Design review of an antibody Fv against phosphoribosyl-ATP pyrophosphatase

A leucine in a loop between two helices marked the site on the target, phosphoribosyl-ATP pyrophosphatase from Alphaproteobacteria. Both chains of the starting Fv touched it, and arginines flanked it on the helices. Every structure described here, and every gain, loss or lack of change in binding, was computed rather than measured.

Target sequence: MGKPATKPAPKPSKQQDDKKSDLQQELVLQRLYDTVQSRRGTDPSLSHSARLMARGRNKIAQKFGEEAVECLIEAVNGNRKELIGESADVLYHLIVMWVDAGVSPEDVWTELKRREGTSGIAEKAARPKEKLG

Starting design: VH: DVQLQESGPSLVKPSQTLSLTCSVTGDSISSDFWSWIRKFPGNRLEYMGYVDDEGVAYYNPSLKSRISITRDTSKNQYYLDLNSVTTEDTATYYCANLIREYWGQGTLVTVSA VL: DIVLTQSPATLSVTPGNSVSLSCRASQSIGNNLHWYQQKSHESPRLLIKYASQRISGIPSRFRGRGRGTRFRLSINSVETEDFGMYFCQQSRKLPSTFGGGTKLEIK

Computed backbone of the complex, before any changes:
Amino acid sequence: MGKPATKPAPKPSKQQDDKKSDLQQELVLQRLYDTVQSRRGTDPSLSHSARLMARGRNKIAQKFGEEAVECLIEAVNGNRKELIGESADVLYHLIVMWVDAGVSPEDVWTELKRREGTSGIAEKAARPKEKLG
Amino acid sequence: DVQLQESGPSLVKPSQTLSLTCSVTGDSISSDFWSWIRKFPGNRLEYMGYVDDEGVAYYNPSLKSRISITRDTSKNQYYLDLNSVTTEDTATYYCANLIREYWGQGTLVTVSA
Amino acid sequence: DIVLTQSPATLSVTPGNSVSLSCRASQSIGNNLHWYQQKSHESPRLLIKYASQRISGIPSRFRGRGRGTRFRLSINSVETEDFGMYFCQQSRKLPSTFGGGTKLEIK
């Protein structure tokens, strides 16, 4: 008999919770996209996203570049808390760029999935994590 | 702490220009949008316009030919000028930053001969 | 301009009872609707942004809902400090516009 229970019988609910958590994270980015899109053309005195989109493509790209550099700095310096914040700022500005350009999150996920389709990790779902070097 | 304070005359004669100043303390005005809103007798609110983070103004079309909103980042102030006023311009005038939810206390301006 | 119509114009309530205030837009504004409270001799105070997002520090008895053209602000178990004017504001299109207000008064 042994003690299969000592190898803490993996709770099926834990695996389902992990999959549900992954889906929730994907939904966060989609909800952010939908929120930013809903601000297009609205009063820029009441919305940061509306401000950026009213300024136009060059300003949006400039802000993305600034946030990317700030994120890089925190990553190089090992500042975990600040890196989390700067990463969120980068994702936000990337999403603004997509909304402005008419790129949907689905377009991007489709491209990422295409890149997975030629490797062994494609069988493990949508995660490109075969060998972490 | 950010604070906004309106200043200017409380009484203006018809046909004159109403000029108000908003003094901002606790933060710089140079990177944000700053608004003027007025409240008429009878509790009707009107969004008059704003000056943006590049010093460019937006004006409510109902006021377009009479209104000017400007700023002076070195004094950390922004301004309202409303030309050719009438008694219908009698109102309490507020300066505000709507995103950050900062409002001045408001100043009553009466237009009366 | 987008017209916001608030009703009722005046709402009399005994403290402890609940109320609901209406704001109707002349065209769809999505969720771009904000609720303010203004007490006598004070500046407006933002309660709810984007139809349903309560501002930090606002009591949970204030709840907003709606989308499109019809919006409501609910106040459960009205307290004496809640009496005053309530305004809705739309930010969907410039110029931003306000409703005519609802006066909440003691019955």
């Amino acid at each position: 008999m042994g003690k299969p229970a000592t190898k803490p019988a993996p709770k099926p609910s834990k695996q389902q919770d992990d999959k549900k958590s992954d889906l929730q994270q994907e939904l966060v980015l989609q909800r952010l996209y939908d929120t930013v899109q809903s601000r297009r053309g609205t009063d820029p005195s009441l919305s940061h996203s509306a401000r950026l989109m009213a300024r136009g493509r060059n300003k949006i790209a400039q802000k993305f570049g600034e946030e990317a550099v700030e994120c890089l700095i925190e990553a190089v310096n090992g500042n975990r808390k600040e890196l989390i914040g700067e990463s969120a700022d980068v994702l936000y500005h990337l999403i603004v760029m997509w909304v402005d350009a008419g790129v949907s999150p689905e377009d991007v996920w489709t491209e990422l999935k295409r890149r997975e389709g030629t490797s062994g990790i494609a069988e493990k779902a949508a995660r490109p994590k075969e060998k972490l070097g | 702490d950010v604070q906004l304070q309106e200043s200017g005359p409380s009484l203006v004669k018809p046909s004159q220009t109403l000029s108000l100043t908003c003094s901002v303390t606790g933060d710089s005005i140079s990177s944000d949008f700053w608004s003027w809103i007025r409240k008429f007798p009878g509790n009707r609110l009107e969004y008059m316009g704003y000056v943006d983070d590049e010093g460019v103004a937006y004006y409510n079309p109902s006021l377009k030919s009479r209104i000017s909103i400007t700023r002076d980042t070195s004094k950390n102030q922004y301004y309202l000028d409303l030309n050719s006023v009438t008694t219908e311009d009698t109102a309490t005038y507020y300066c505000a930053n709507l995103i950050r939810e900062y409002w001045g206390q408001g100043t009553l301006v009466t237009v009366s001969a | 301009d987008i017209v916001l119509t608030q009703s009722p114009a005046t709402l009399s309530v005994t403290p402890g009872n609940s109320v609901s205030l209406s704001c109707r837009a002349s065209q769809s504004i999505g969720n771009n609707l904000h609720w303010y409270q203004q007490k006598s001799h004070e500046s407006p105070r933002l309660l709810i942004k984007y139809a349903s997002q309560r501002i930090s520090g606002i009591p949970s008895r204030f709840r907003g809902r709606g989308r499109g053209t019809r919006f409501r602000l609910s106040i459960n178990s009205v307290e004496t400090e809640d009496f005053g004017m309530y305004f809705c504001q739309q930010s969907r299109k410039l110029p931003s516009t306000f409703g005519g207000g609802t006066k909440l008064e003691i019955k």

Numbering is sequential along each chain and follows no antibody scheme. Binder residues are marked VH or VL, and residues without a chain label belong to the target.

That leucine, Leu46, lay against VH Leu98, VH Ile99 and VL Ser91, while VL Tyr50 hydrogen-bonded to its backbone. VH Phe33 and VH Tyr50 covered Pro44 and Ser45, and the framework residue VH Tyr47 hydrogen-bonded to Ser45. VL Ser91 and VL Leu94 met Asp43. Beyond the loop, VH Asp32 formed a salt bridge with Arg51, and VH Asp52, VH Asp53 and VH Glu54 paired with Arg55. Each mutant was made from, and compared with, the best design so far, called the template.

1. VH I99L versus the template: stronger predicted binding. In CDR-H3, the isoleucine had rested against Ser45, Leu46, Ser47, His48 and Arg51. The leucine touched less of the target, but it kept the packing on Leu46 and gained a main-chain hydrogen bond with the backbone of Ser45. Moving the side-chain branch outward may have let the two backbones fit together better. This mutant became the template.

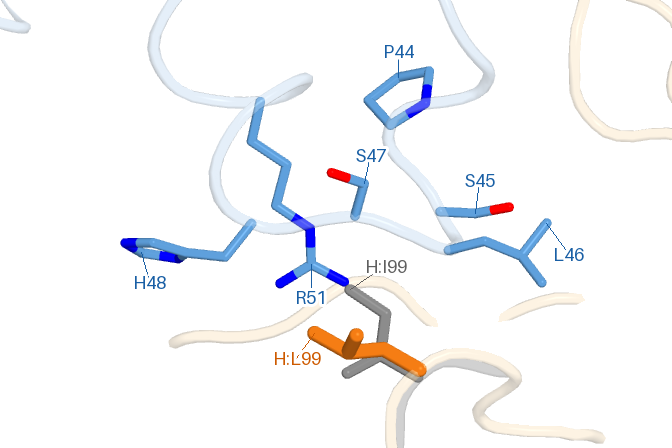
VH I99L is shown with the old side chain in gray, the new one in orange, and target residues Pro44, Ser45, Leu46, Ser47, His48 and Arg51 in blue. Only one of the repeated predictions is pictured each time, with dashes for its possible hydrogen bonds; the text goes by what most predictions agree on, which may be fewer bonds.

2. VH F33E left the Fv a weaker binder in the prediction. The CDR-H1 phenylalanine had covered Pro44, Ser45 and Arg51. Glutamate kept the last two and added a salt bridge to Arg51, but both it and VH Tyr50 lost touch with Pro44. The new ion pair probably did not repay the cost of drawing a carboxylate out of water into a packed position. The edit was dropped.

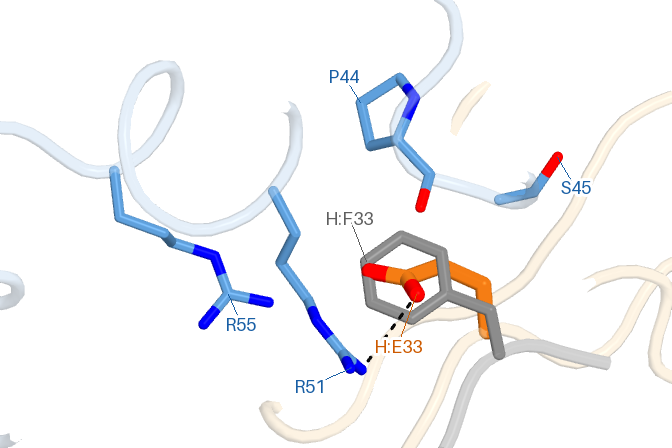
VH F33E is shown with target residues Pro44, Ser45, Arg51 and Arg55.

3. In the model, VH Y50R/VL Y50W appeared to leave the Fv far worse at binding the target. In CDR-H2, the tyrosine had lain against Pro44 and Ser45, whereas arginine only grazed these and Asp43. In CDR-L2, tryptophan still leaned on Arg39 and also reached Ser47, but it lacked the hydrogen bonds that the template's tyrosine made to Arg39 and the Leu46 backbone. Either loss could have mattered, and the pairing did not separate them. Neither edit was kept.

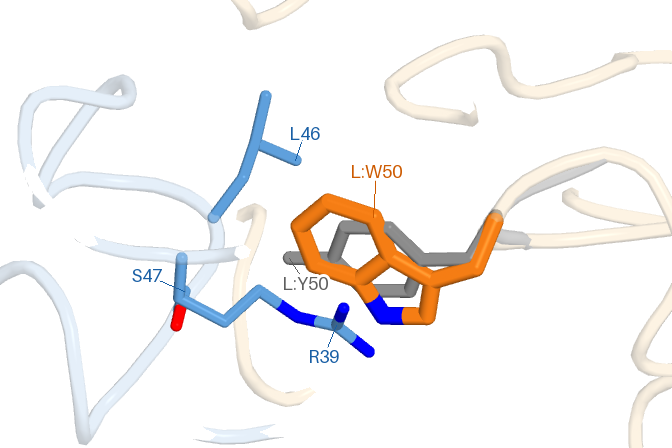
VL Y50W is shown near target residues Arg39, Leu46 and Ser47, with the old binder laid onto the new pose.

4. VH Y50S was classed as sharply reducing predicted affinity. The tyrosine ring had offered Pro44 and Ser45 a broad surface, and with serine in its place the Fv could not be positioned reliably on the target. There were therefore no new contacts to interpret. Because the edit came alone, it suggested that the ring gave the target loop support that a small polar side chain could not. The template stood.

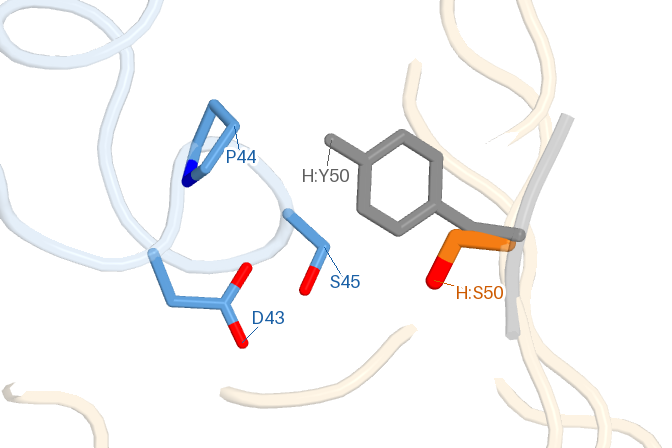
VH Y50S is shown near target residues Asp43, Pro44 and Ser45, with the mutant laid onto the earlier design's pose.

5. What VL I29V did to predicted binding was leave it about as it was. Neither isoleucine nor valine at this CDR-L1 position made lasting contact with the target, which was consistent with a small hydrophobic trim having little effect. The template kept its isoleucine.

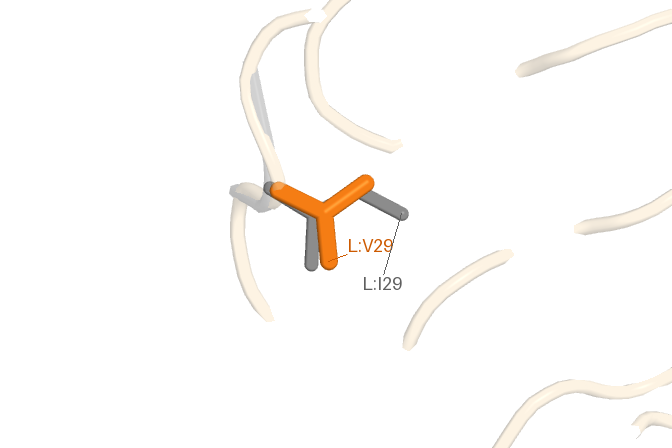
VL I29V is shown with the old binder laid onto the new pose and no target residue near enough to draw.

6. VH Y50A/VL L94I versus the template: far weaker predicted binding. Beforehand, VH Tyr50 had covered Pro44 and Ser45, and VL Leu94 in CDR-L3 had rested on Asp43. The mutant gave no trustworthy bound arrangement. Loss of the tyrosine ring was a plausible cause, given the serine result, but the effect of a beta-branched residue beside Asp43 remained unknown. Both edits were discarded.

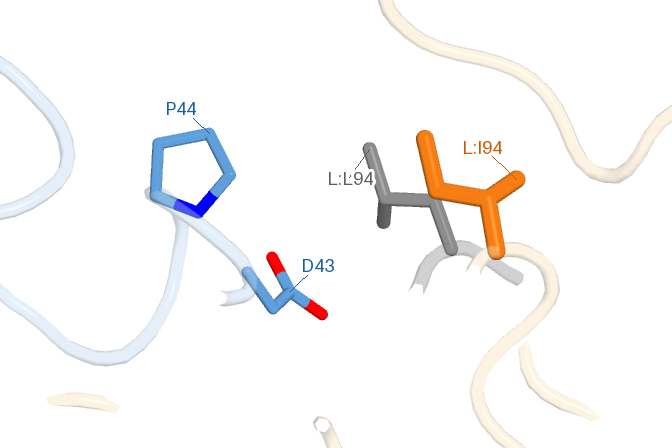
VL L94I is shown near target residues Asp43 and Pro44, with the mutant laid onto the earlier design's pose.

7. VH L99N left the Fv a much weaker binder by computation. Asparagine retained both the backbone hydrogen bond with Ser45 and the contact with Leu46, so the contacts alone did not explain the drop. A likely reason was chemical: an amide of roughly leucine's size gives up favorable bonds to water when it sits against a hydrocarbon side chain. Isoleucine and leucine would both have avoided that cost. Leucine stayed in the template.

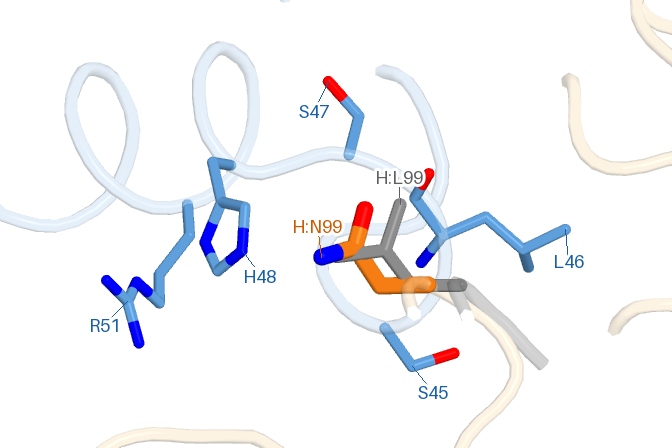
VH L99N is shown with target residues Ser45, Leu46, Ser47, His48 and Arg51.

8. In the model, VH E101A/VL S96D appeared to leave the Fv better at binding the target. VH position 101, in CDR-H3, had no persistent target contact as either residue. In CDR-L3, the serine had only brushed Asp43, while aspartate packed against it, bringing like charges close in a way that would normally be unfavorable. Elsewhere, VH Tyr47 gained a hydrogen bond to Asp43, VL Asn31 gained one to Arg39, and VL His34 settled against Leu46. VH Tyr50 lost Pro44, and VL Tyr50 lost its hydrogen bond to Arg39. The benefit may have come from this wider adjustment, and neither edit could be credited alone. Both entered the template.

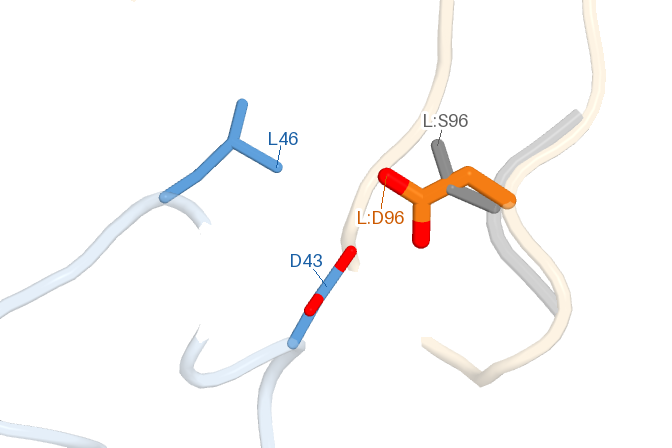
VL S96D is shown near target residues Asp43 and Leu46, with the old binder laid onto the new pose.

9. VH D53Y was classed as greatly reducing predicted affinity. The CDR-H2 aspartate had formed a salt bridge with Arg55. Tyrosine lay against that arginine and hydrogen-bonded to it, but the ion pair was gone, as was the neighboring one from VH Asp52. VH Tyr50 regained Pro44 and VL Arg92 bonded to the Gly41 backbone, without making up the difference. Arg55 seemed to need countercharge more than added surface. The aspartate was retained.

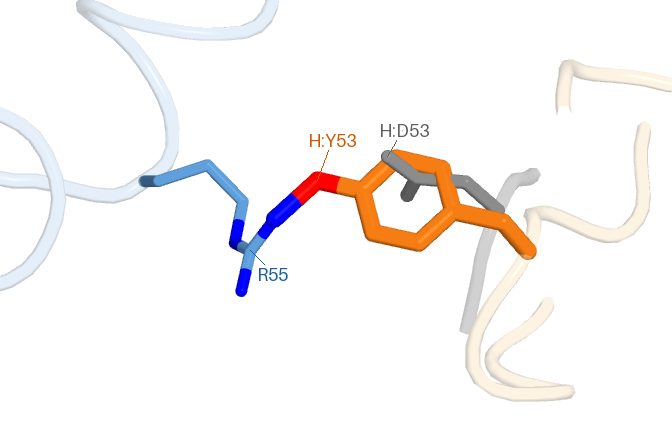
VH D53Y is shown with target residue Arg55.

10. What VH F33P did to computed binding was leave it roughly unchanged. Proline kept the phenylalanine's contacts with Ser45 and Arg51 but not Pro44. The Arg51 salt bridge passed from VH Asp32 to VH Asp53, and the Arg39 hydrogen bond from VL Asn31 to VL Tyr50. VH Glu54 gained a salt bridge with Lys59, while VH Leu99 came away from Leu46. These shifts may have balanced out. Taken with the glutamate mutant, the result suggested that nonpolar character mattered more here than an aromatic ring. The template kept phenylalanine.

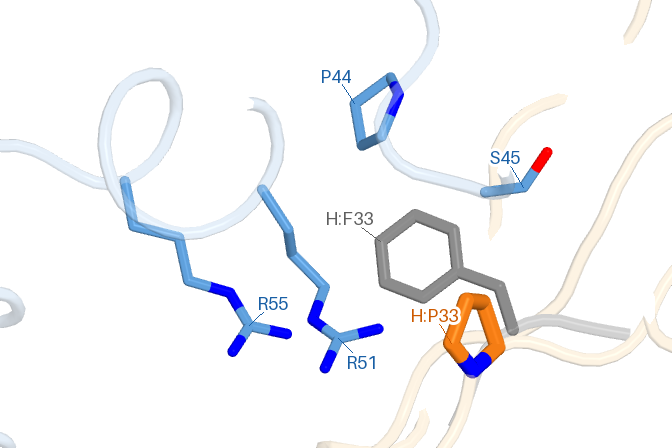
VH F33P is shown with target residues Pro44, Ser45, Arg51 and Arg55.

11. VL N31R/Y50L versus the template: weaker predicted binding. The CDR-L1 asparagine had hydrogen-bonded to Arg39, whereas arginine found no stable contact, perhaps because the like charges repelled. The CDR-L2 tyrosine had pressed against Arg39 and bonded to the Leu46 backbone, but leucine had no hydroxyl and scarcely reached Arg39. Both edits loosened the hold on the same target residue, so their shares could not be told apart. Neither was carried forward.

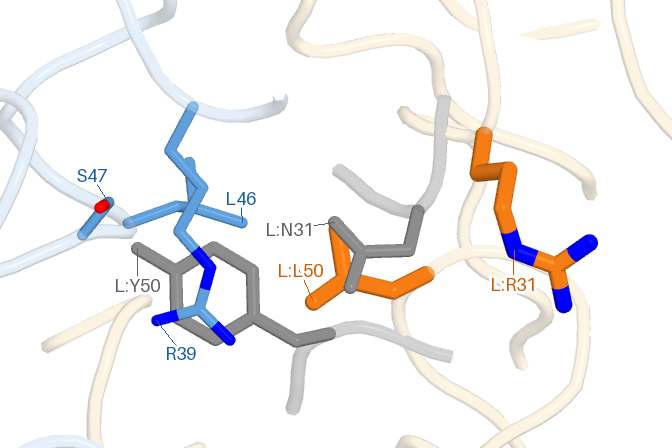
VL N31R/Y50L is shown with target residues Arg39, Leu46 and Ser47.

12. VL S91P left the Fv a weaker binder as modelled. Like the CDR-L3 serine, proline touched Leu46 and shared a backbone hydrogen bond with Asp43. The differences lay elsewhere: VL His34 lost Leu46 and VL Asn31 lost its bond to Arg39, although VH Tyr50 recovered Pro44 and VL Tyr50 bonded to Arg39 again. The rigid ring may have altered how VL sat against the target. Serine was kept.

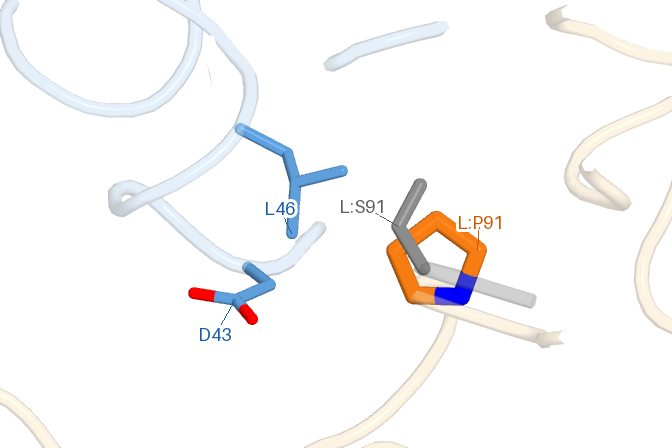
VL S91P is shown with target residues Asp43 and Leu46.

13. In the model, VH L98S/R100W appeared to leave the Fv far worse at binding the target. In CDR-H3, VH Leu98 had packed against Leu46, while serine only skimmed Ser45 and Arg51. Tryptophan reached Leu46 from a position where arginine had made no regular contact. VH Tyr50 regained Pro44, but VH Tyr47 lost its hydrogen bonds to Asp43 and Ser45. Hydrophobic bulk at the new position apparently did not replace the original fit, though either edit might have done the damage. The template was unchanged.

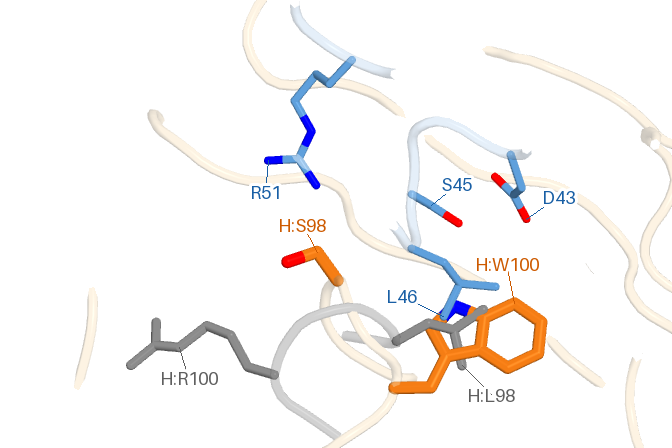
VH L98S/R100W is shown near target residues Asp43, Ser45, Leu46 and Arg51, with the old binder laid onto the new pose.

14. VH D52K/E54D was classed as strongly reducing predicted affinity. Both CDR-H2 acids had formed salt bridges with Arg55, and the glutamate had also lain along it. No dependable pose emerged for the mutant. Lysine would be expected to repel Arg55, and the shorter aspartate might have fallen short of it, but neither effect was tested alone. The pair was not adopted.

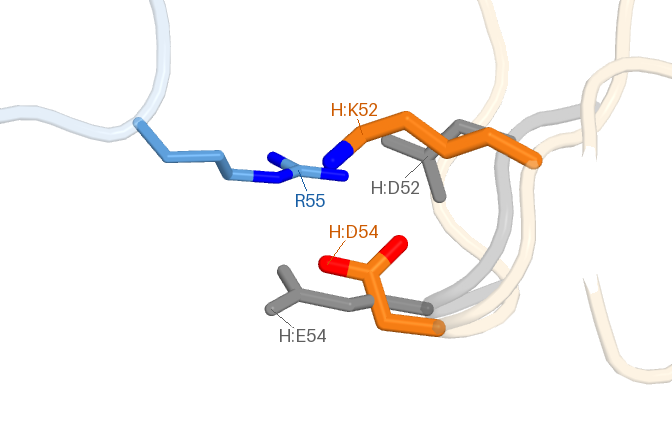
VH D52K/E54D is shown near target residue Arg55, with the mutant laid onto the earlier design's pose.

The best design overall was mutant 8, which carried VH I99L/E101A and VL S96D. It was predicted to bind far better than the starting Fv, with moderate confidence in the modelled interface.

Final design: VH: DVQLQESGPSLVKPSQTLSLTCSVTGDSISSDFWSWIRKFPGNRLEYMGYVDDEGVAYYNPSLKSRISITRDTSKNQYYLDLNSVTTEDTATYYCANLLRAYWGQGTLVTVSA VL: DIVLTQSPATLSVTPGNSVSLSCRASQSIGNNLHWYQQKSHESPRLLIKYASQRISGIPSRFRGRGRGTRFRLSINSVETEDFGMYFCQQSRKLPDTFGGGTKLEIK

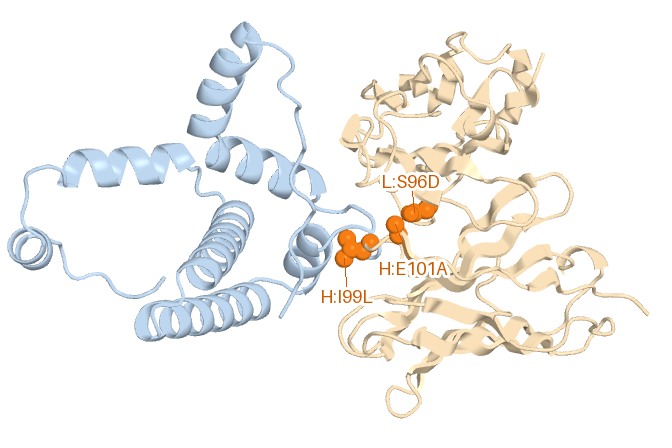
The final complex is shown with the target in pale blue, the binder in pale orange, and the side chains changed by VH I99L/E101A and VL S96D as orange spheres.

The predictions favored a binder that surrounded Leu46 with nonpolar side chains and hydrogen-bonded to the loop around it. Leucine was the best residue tried at VH 99, with VH Leu98 and VL His34 packing alongside. Tyrosine was favored at VH 50, against Ser45, while VH 33 accepted either phenylalanine or proline. VH Tyr47, VL Tyr50 and the backbone of VL Ser91 supplied hydrogen bonds to the loop. VH Ala101 and VL Asp96 were supported only as a pair.

On the flanking helices, the predictions favored acids at VH 52 to 54 facing Arg55, and the best design met Arg51 with VH Asp32 and Arg39 with the neutral, polar VL Asn31 and VL Tyr50. They argued against shrinking VH Tyr50, trading the charge of VH Asp53 for a ring, or placing asparagine at VH 99, glutamate at VH 33 or proline at VL 91. New positive charges at VH 50, VH 52 or VL 31, and replacements for VL Tyr50 or VH Leu98, also fared poorly, though only in paired edits.